# Antibody Fv designs against a Sphingobium RadC-like JAB domain-containing protein

The starting design was an antibody Fv that sat with loops from both chains against a RadC-like JAB domain-containing protein from Sphingobium. All structures and binding effects described here, however plausible, were computed and not measured.

Target sequence: MAKLDLLILDAAWRPRDRVPLVDDWRAVIGRLLALDGRWLALHQQRLGDAPALPHPADIAVTRALTRRLHPLDMRLADHMIEAGETRFSFRAAGLL

Starting design: VH: EVQLVQSGAEVKKPGESLKISCKASGYTFTYYNMGWVRQMPGKGLEWMGIIVPGLSKTRYSPSFQGQVTISADKSISTAYLQWSSLKASDTAMYYCARQGQGRTYFEYWGQGTLVTVSS VL: DIQMTQSPSSLSASVGDRVTITCQASQDIKISLNWYQQKPGKAPKLLIYDADKLHTGVPSRFSGSGSGTDFTLTISSLQPEDIATYYCQQYYPGKPSTFGQGTKVEIK

Heavy- and light-chain residues carry the prefixes H: and L:, and target residues have none. Numbering is sequential along each chain.

The heavy chain covered the target from Thr86 to Gly94, along with Pro51 and Pro54. H:Gln99 and H:Arg59 hydrogen-bonded to the backbones of Ala92 and Gly94, respectively. The light chain lay against Ala12, Trp13, Trp39 and Arg91, and L:Gly94 made a backbone-to-backbone hydrogen bond with Leu96. Each design was built on and compared with the reference, meaning the best design up to that point.

Design 1. H:Leu55→Gly removed a CDR-H2 side chain that rested on Pro54 and Phe88. With this mutation, the binder was predicted to grip the target far worse. No reliable binding pose emerged. Glycine probably left a hydrophobic patch uncovered, and may also have made the loop more flexible.

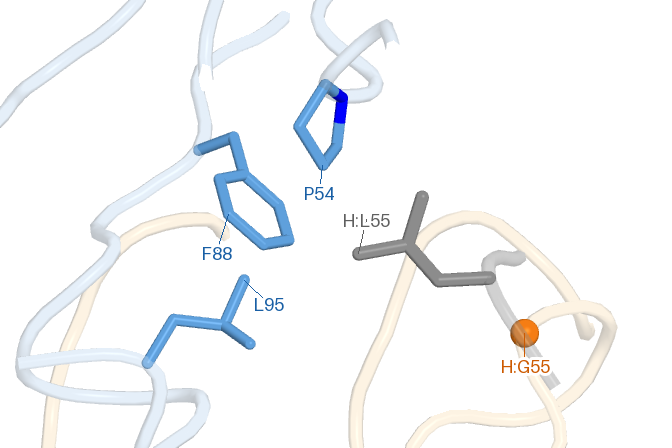
H:Leu55→Gly near Pro54, Phe88 and Leu95, with the old side chain in gray, the new in orange and target residues in blue. These views use one predicted model apiece and draw its polar contacts as dashes; the discussion ignores those that don't recur across predictions.

Design 2. L:Lys30→Gly removed a CDR-L1 lysine that lay against Trp13 and Trp39. After the mutation, the binder was expected to bind about as before, and it was not kept. Glycine only grazed Ala11 and Trp13, while L:Pro93 gained contact with Ala77. The lysine's packing apparently contributed little.

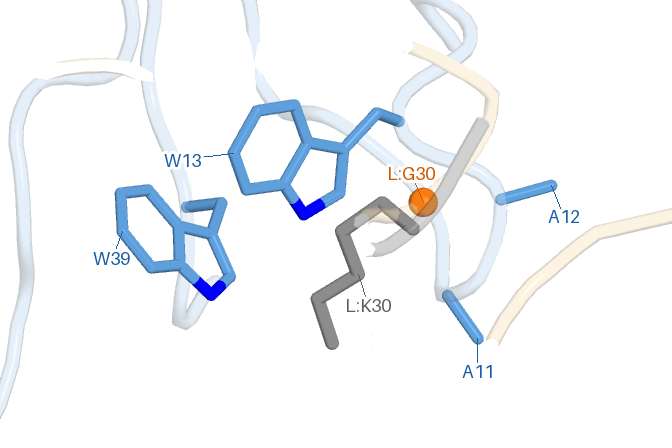
L:Lys30→Gly with Ala11, Ala12, Trp13 and Trp39.

Design 3. H:Thr104→Ile replaced a CDR-H3 threonine that touched Ala92. Once isoleucine was in the sequence, predicted affinity was lower. It reached Arg91 as well as Ala92, and L:Pro93 gained Leu96, so the contacts did not explain the loss. The site may prefer a smaller or more polar side chain.

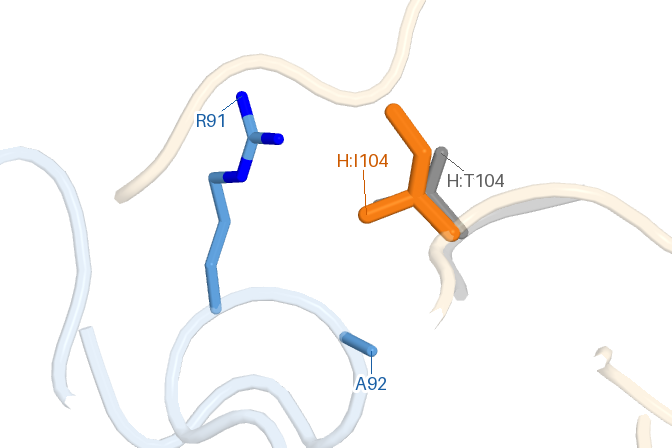
H:Thr104→Ile beside Arg91 and Ala92.

Design 4. The mutations were H:Gln101→Leu + H:Arg103→Glu + L:Ile31→Met + L:Tyr91→Phe. H:Gln101 had packed against Thr86 and Arg87, with a backbone hydrogen bond to the latter, and H:Arg103 had sat near the like charge of Arg87. L:Ile31 had touched Ala12, and L:Tyr91 had touched Arg91. Engineered into the reference, the set greatly loosened predicted binding, and the Fv could not be placed with confidence. An opposite charge near Arg87 might have seemed attractive, but its effect could not be separated from the other mutations.

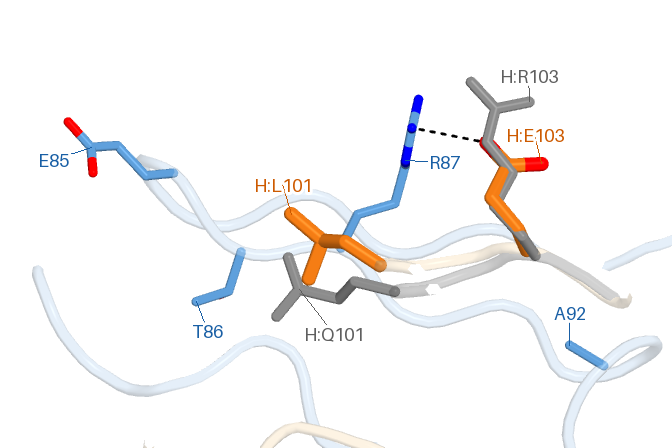
H:Gln101→Leu + H:Arg103→Glu with Glu85, Thr86, Arg87 and Ala92.

Design 5. L:Tyr92→Phe took the hydroxyl off a CDR-L3 ring that packed against Trp13. With phenylalanine there, the binder was predicted to grip the target better, and it became the reference. The ring now met both Trp13 and Trp39, and L:Pro93 gained Ala77. A purely nonpolar ring probably fitted the tryptophans better, with no hydroxyl to strip of water.

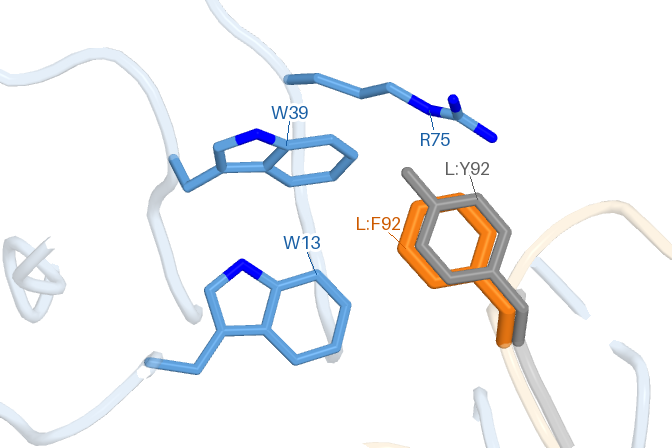
L:Tyr92→Phe with Trp13, Trp39 and Arg75.

Design 6. This design combined H:Lys57→Arg + H:Gly102→Tyr + L:Phe92→Pro + L:Pro93→Leu. H:Lys57 had brushed Ile59 and Leu95, and H:Gly102 had skimmed Arg87 to Ser89 and Ala92. L:Phe92 had contacted both tryptophans, and L:Pro93 had contacted Trp13, Ala77 and Arg91. After these mutations, the binder was expected to bind far more loosely.

H:Arg57 reached Leu95, H:Tyr102 met Met80, Arg87 and Phe88, and L:Leu93 added Trp39 and Leu96. However, L:Pro92 made no lasting contact, H:Arg59 lost its bond to Gly94, and H:Gln99 lost its packing on Ala92. These losses may have outweighed the gains here and elsewhere, though no single mutation could be blamed.

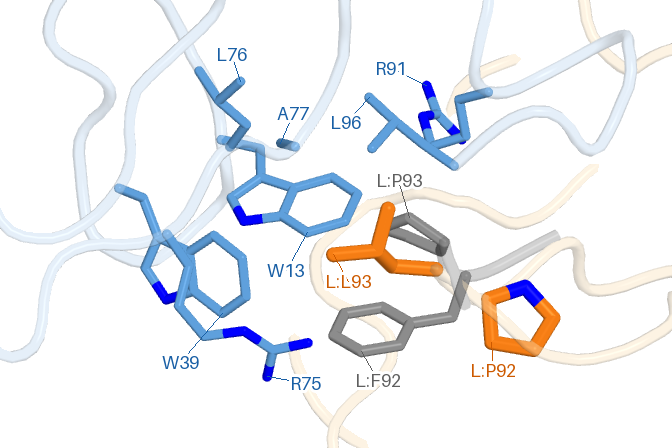
L:Pro93→Leu + L:Phe92→Pro with Trp13, Trp39, Ala77, Arg91 and Leu96.

Design 7. H:Tyr31→Met replaced a CDR-H1 ring lying on Pro51 and Thr86. Once methionine was in place, computed affinity was essentially unchanged, and the reference stood. Methionine kept both contacts and added Leu53, while a salt bridge between L:Asp52 and Arg14 disappeared. This surface seemed to accept a flexible hydrophobic chain as readily as a ring.

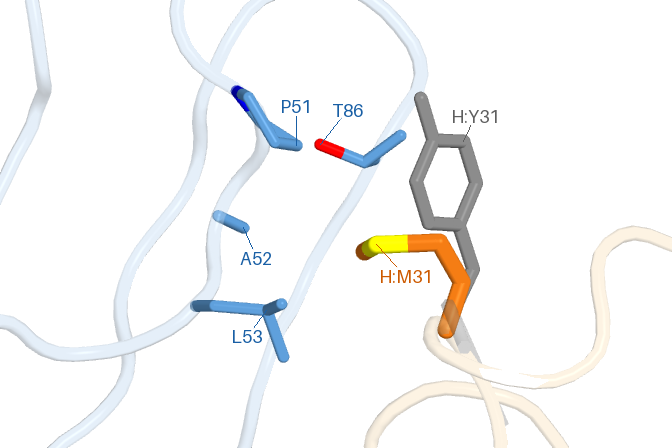
H:Tyr31→Met with Pro51, Ala52, Leu53 and Thr86.

Design 8. L:Pro93→Thr changed the CDR-L3 residue touching Trp13, Ala77 and Arg91. Engineered into the reference, it tightened predicted binding and was carried forward. Threonine hydrogen-bonded to the Ala77 backbone and packed against Ala77, Arg91 and Leu96. It gave up Trp13, and L:Lys30 lost Trp39. The gain probably came from the new bond, which proline's side chain cannot make.

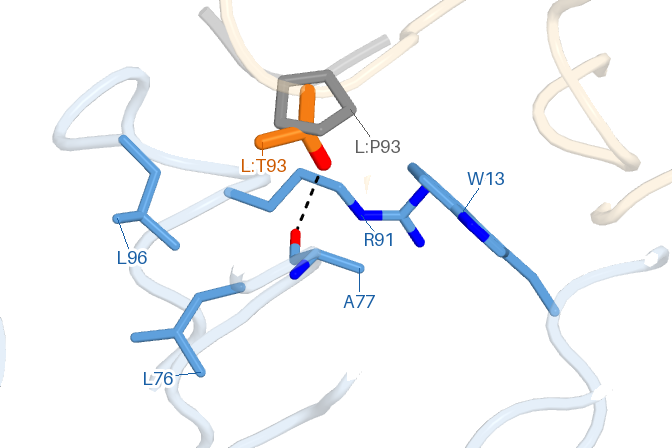
L:Pro93→Thr with Trp13, Leu76, Ala77, Arg91 and Leu96.

Design 9. The mutations were H:Lys57→Glu + H:Gln101→Glu + H:Arg103→Ile + L:Ser32→Met. H:Lys57 had grazed Leu95, H:Gln101 had contacted Thr86 and Arg87, H:Arg103 had stayed close to Arg87, and L:Ser32 had hydrogen-bonded to Arg91. With this set, the binder was predicted to grip far worse, and its placement was uncertain. Losing the serine hydroxyl or making the heavy-chain loops much more negative could have contributed, but neither was tested alone.

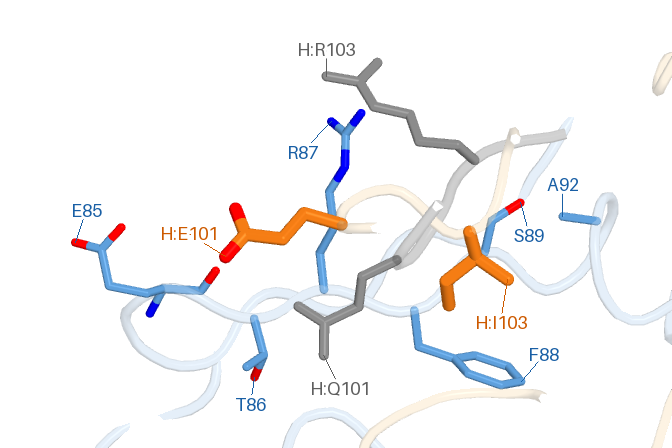
H:Gln101→Glu + H:Arg103→Ile with Glu85 to Ser89 and Ala92.

Design 10. This design carried H:Lys57→Phe + H:Gln101→Leu + L:Lys53→Trp + L:Tyr91→Phe. H:Lys57 had made slight contact with Leu95, H:Gln101 had lain on Thr86 and Arg87, L:Lys53 had no consistent target contact, and L:Tyr91 had met Arg91. After these mutations, the binder was expected to bind tighter, and it became the reference.

H:Phe57 covered Gly94 and Leu95, and H:Leu101 kept the packing and a backbone bond to Arg87. L:Phe91 touched Ala92 and bonded through its backbone to Arg91. L:Trp53 made no lasting contact, and L:Lys30 regained Trp39. Added nonpolar packing was a plausible cause, though the credit could not be divided. Since H:Leu101 and L:Phe91 were accepted here, suspicion in design 4 shifted toward H:Glu103 or L:Met31.

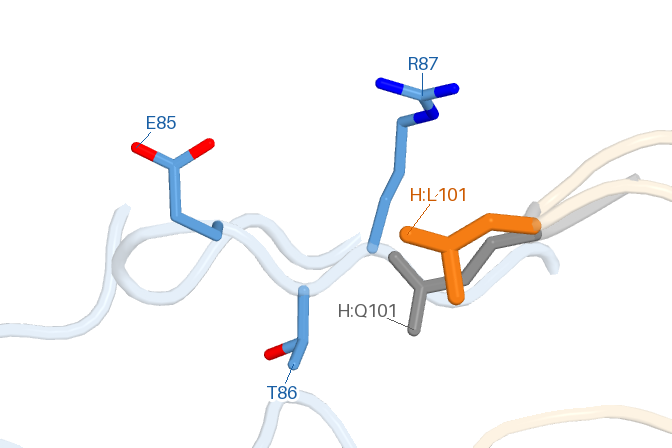
H:Gln101→Leu with Glu85, Thr86 and Arg87.

Design 11. The mutations were H:Leu55→Thr + H:Leu101→Phe + H:Arg103→Leu + L:Thr93→Pro. H:Leu55 had rested on Pro54, H:Leu101 had rested on Thr86 and Arg87, H:Arg103 had neighbored Arg87, and L:Thr93 had bonded to Ala77. Once these were in the sequence, predicted affinity was far lower, with no dependable pose. The set shortened H:Leu55 and reversed design 8, both plausible costs. Like designs 4 and 9, it also removed H:Arg103, so that arginine may have mattered despite the nearby like charge.

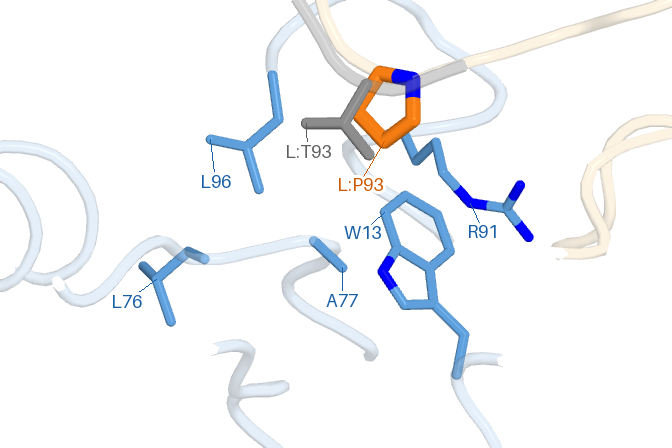
L:Thr93→Pro with Trp13, Leu76, Ala77, Arg91 and Leu96.

Design 12. H:Leu101→Met replaced the leucine packed against Thr86 and Arg87. Engineered into the reference, it roughly preserved predicted binding and was not adopted. Methionine kept both packing contacts without the backbone bond to Arg87, suggesting that side-chain shape mattered little here.

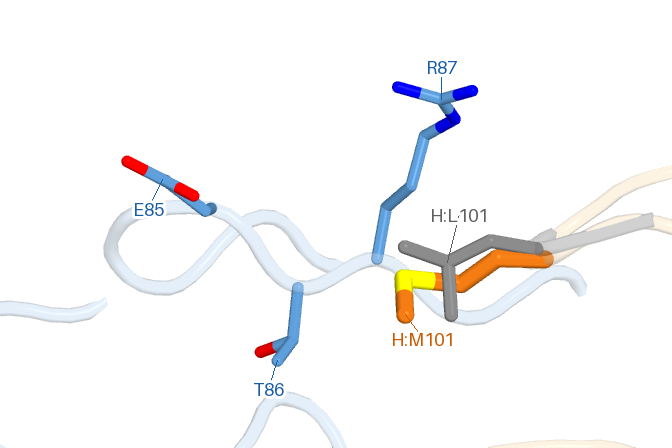
H:Leu101→Met with Glu85, Thr86 and Arg87.

Design 13. H:Phe57→Leu exchanged the ring over Gly94 and Leu95 for a smaller aliphatic group. With leucine, the binder was predicted to grip about the same, so phenylalanine stayed. Leucine retained only Leu95, while H:Ile50 gained Ala93 and H:Leu55 regained Phe88. An aromatic ring appeared unnecessary, perhaps because neighbors compensated.

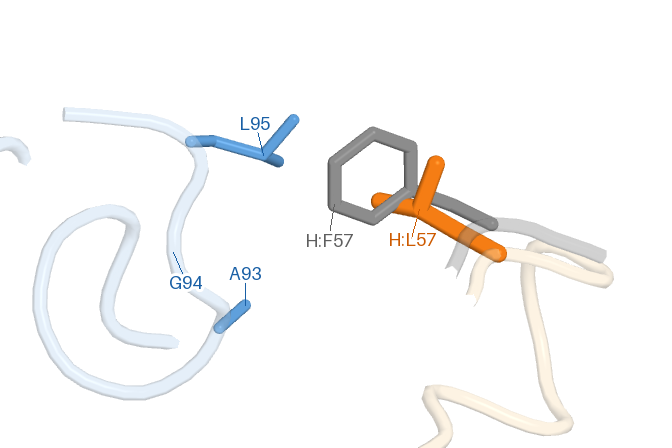
H:Phe57→Leu with Ala93, Gly94 and Leu95.

Design 14. H:Leu101→Gly removed the side chain over Thr86 and Arg87 entirely. After this mutation, the binder was expected to bind much as before, and the reference was retained. Glycine only brushed Arg87, but H:Gly102 formed a backbone-to-backbone hydrogen bond with it. The loop seemed able to hold this strand through its main chain.

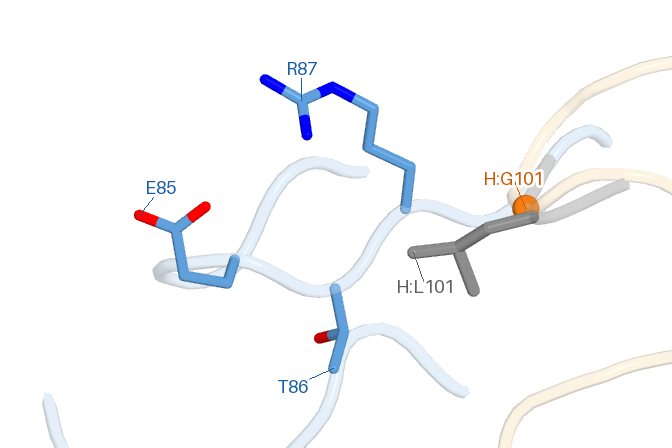
H:Leu101→Gly with Glu85, Thr86 and Arg87.

Design 15. H:Val52→Lys changed a CDR-H2 valine seated against Phe88 and Ala93. Once lysine was in the sequence, computed affinity was far lower, and no convincing pose was found. A long, charged side chain probably could not be accommodated in this small nonpolar site.

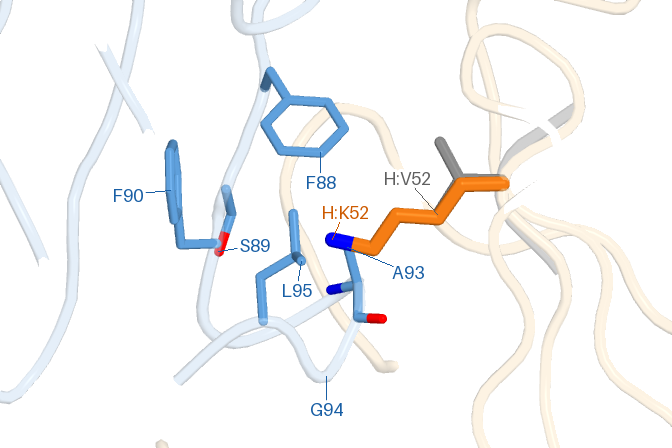
H:Val52→Lys, laid onto the earlier design's pose, with Phe88, Phe90, Ala93 and Leu95.

The best overall was design 10, with a confidently modelled interface and far better predicted binding than the start. It carried H:Lys57→Phe + H:Gln101→Leu + L:Lys53→Trp + L:Tyr91→Phe + L:Tyr92→Phe + L:Pro93→Thr.

Final design: VH: EVQLVQSGAEVKKPGESLKISCKASGYTFTYYNMGWVRQMPGKGLEWMGIIVPGLSFTRYSPSFQGQVTISADKSISTAYLQWSSLKASDTAMYYCARQGLGRTYFEYWGQGTLVTVSS VL: DIQMTQSPSSLSASVGDRVTITCQASQDIKISLNWYQQKPGKAPKLLIYDADWLHTGVPSRFSGSGSGTDFTLTISSLQPEDIATYYCQQFFTGKPSTFGQGTKVEIK

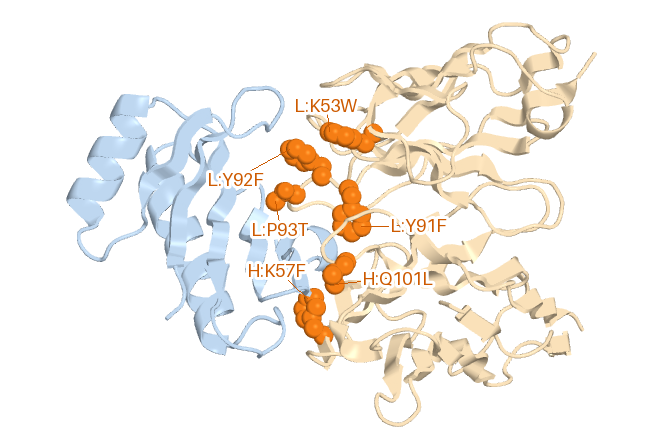
The final complex, with the target in pale blue, the binder in pale orange and side chains that differ from the start as orange spheres.

Against this target, the predictions favored nonpolar packing supported by hydrogen bonds to the target's backbone. They favored compact, hydrophobic H:Val52 against Phe88 and Ala93, H:Leu55 over Pro54, a hydroxyl-free ring at L:Phe92 against Trp13 and Trp39, and L:Thr93 bonding to Ala77. The bonds from H:Arg59, H:Gln99, L:Ser32 and L:Gly94 were part of the best interface but were never tested individually. H:Tyr31, L:Lys30 and H:Leu101 tolerated the single replacements tried, and either phenylalanine or leucine served at H:57.

The predictions disfavored lysine at H:52, glycine at H:55 and isoleucine at H:104. Replacing H:Arg103 also looked risky, although it was only ever changed alongside other residues. Extra contacts alone did not reliably improve predicted binding.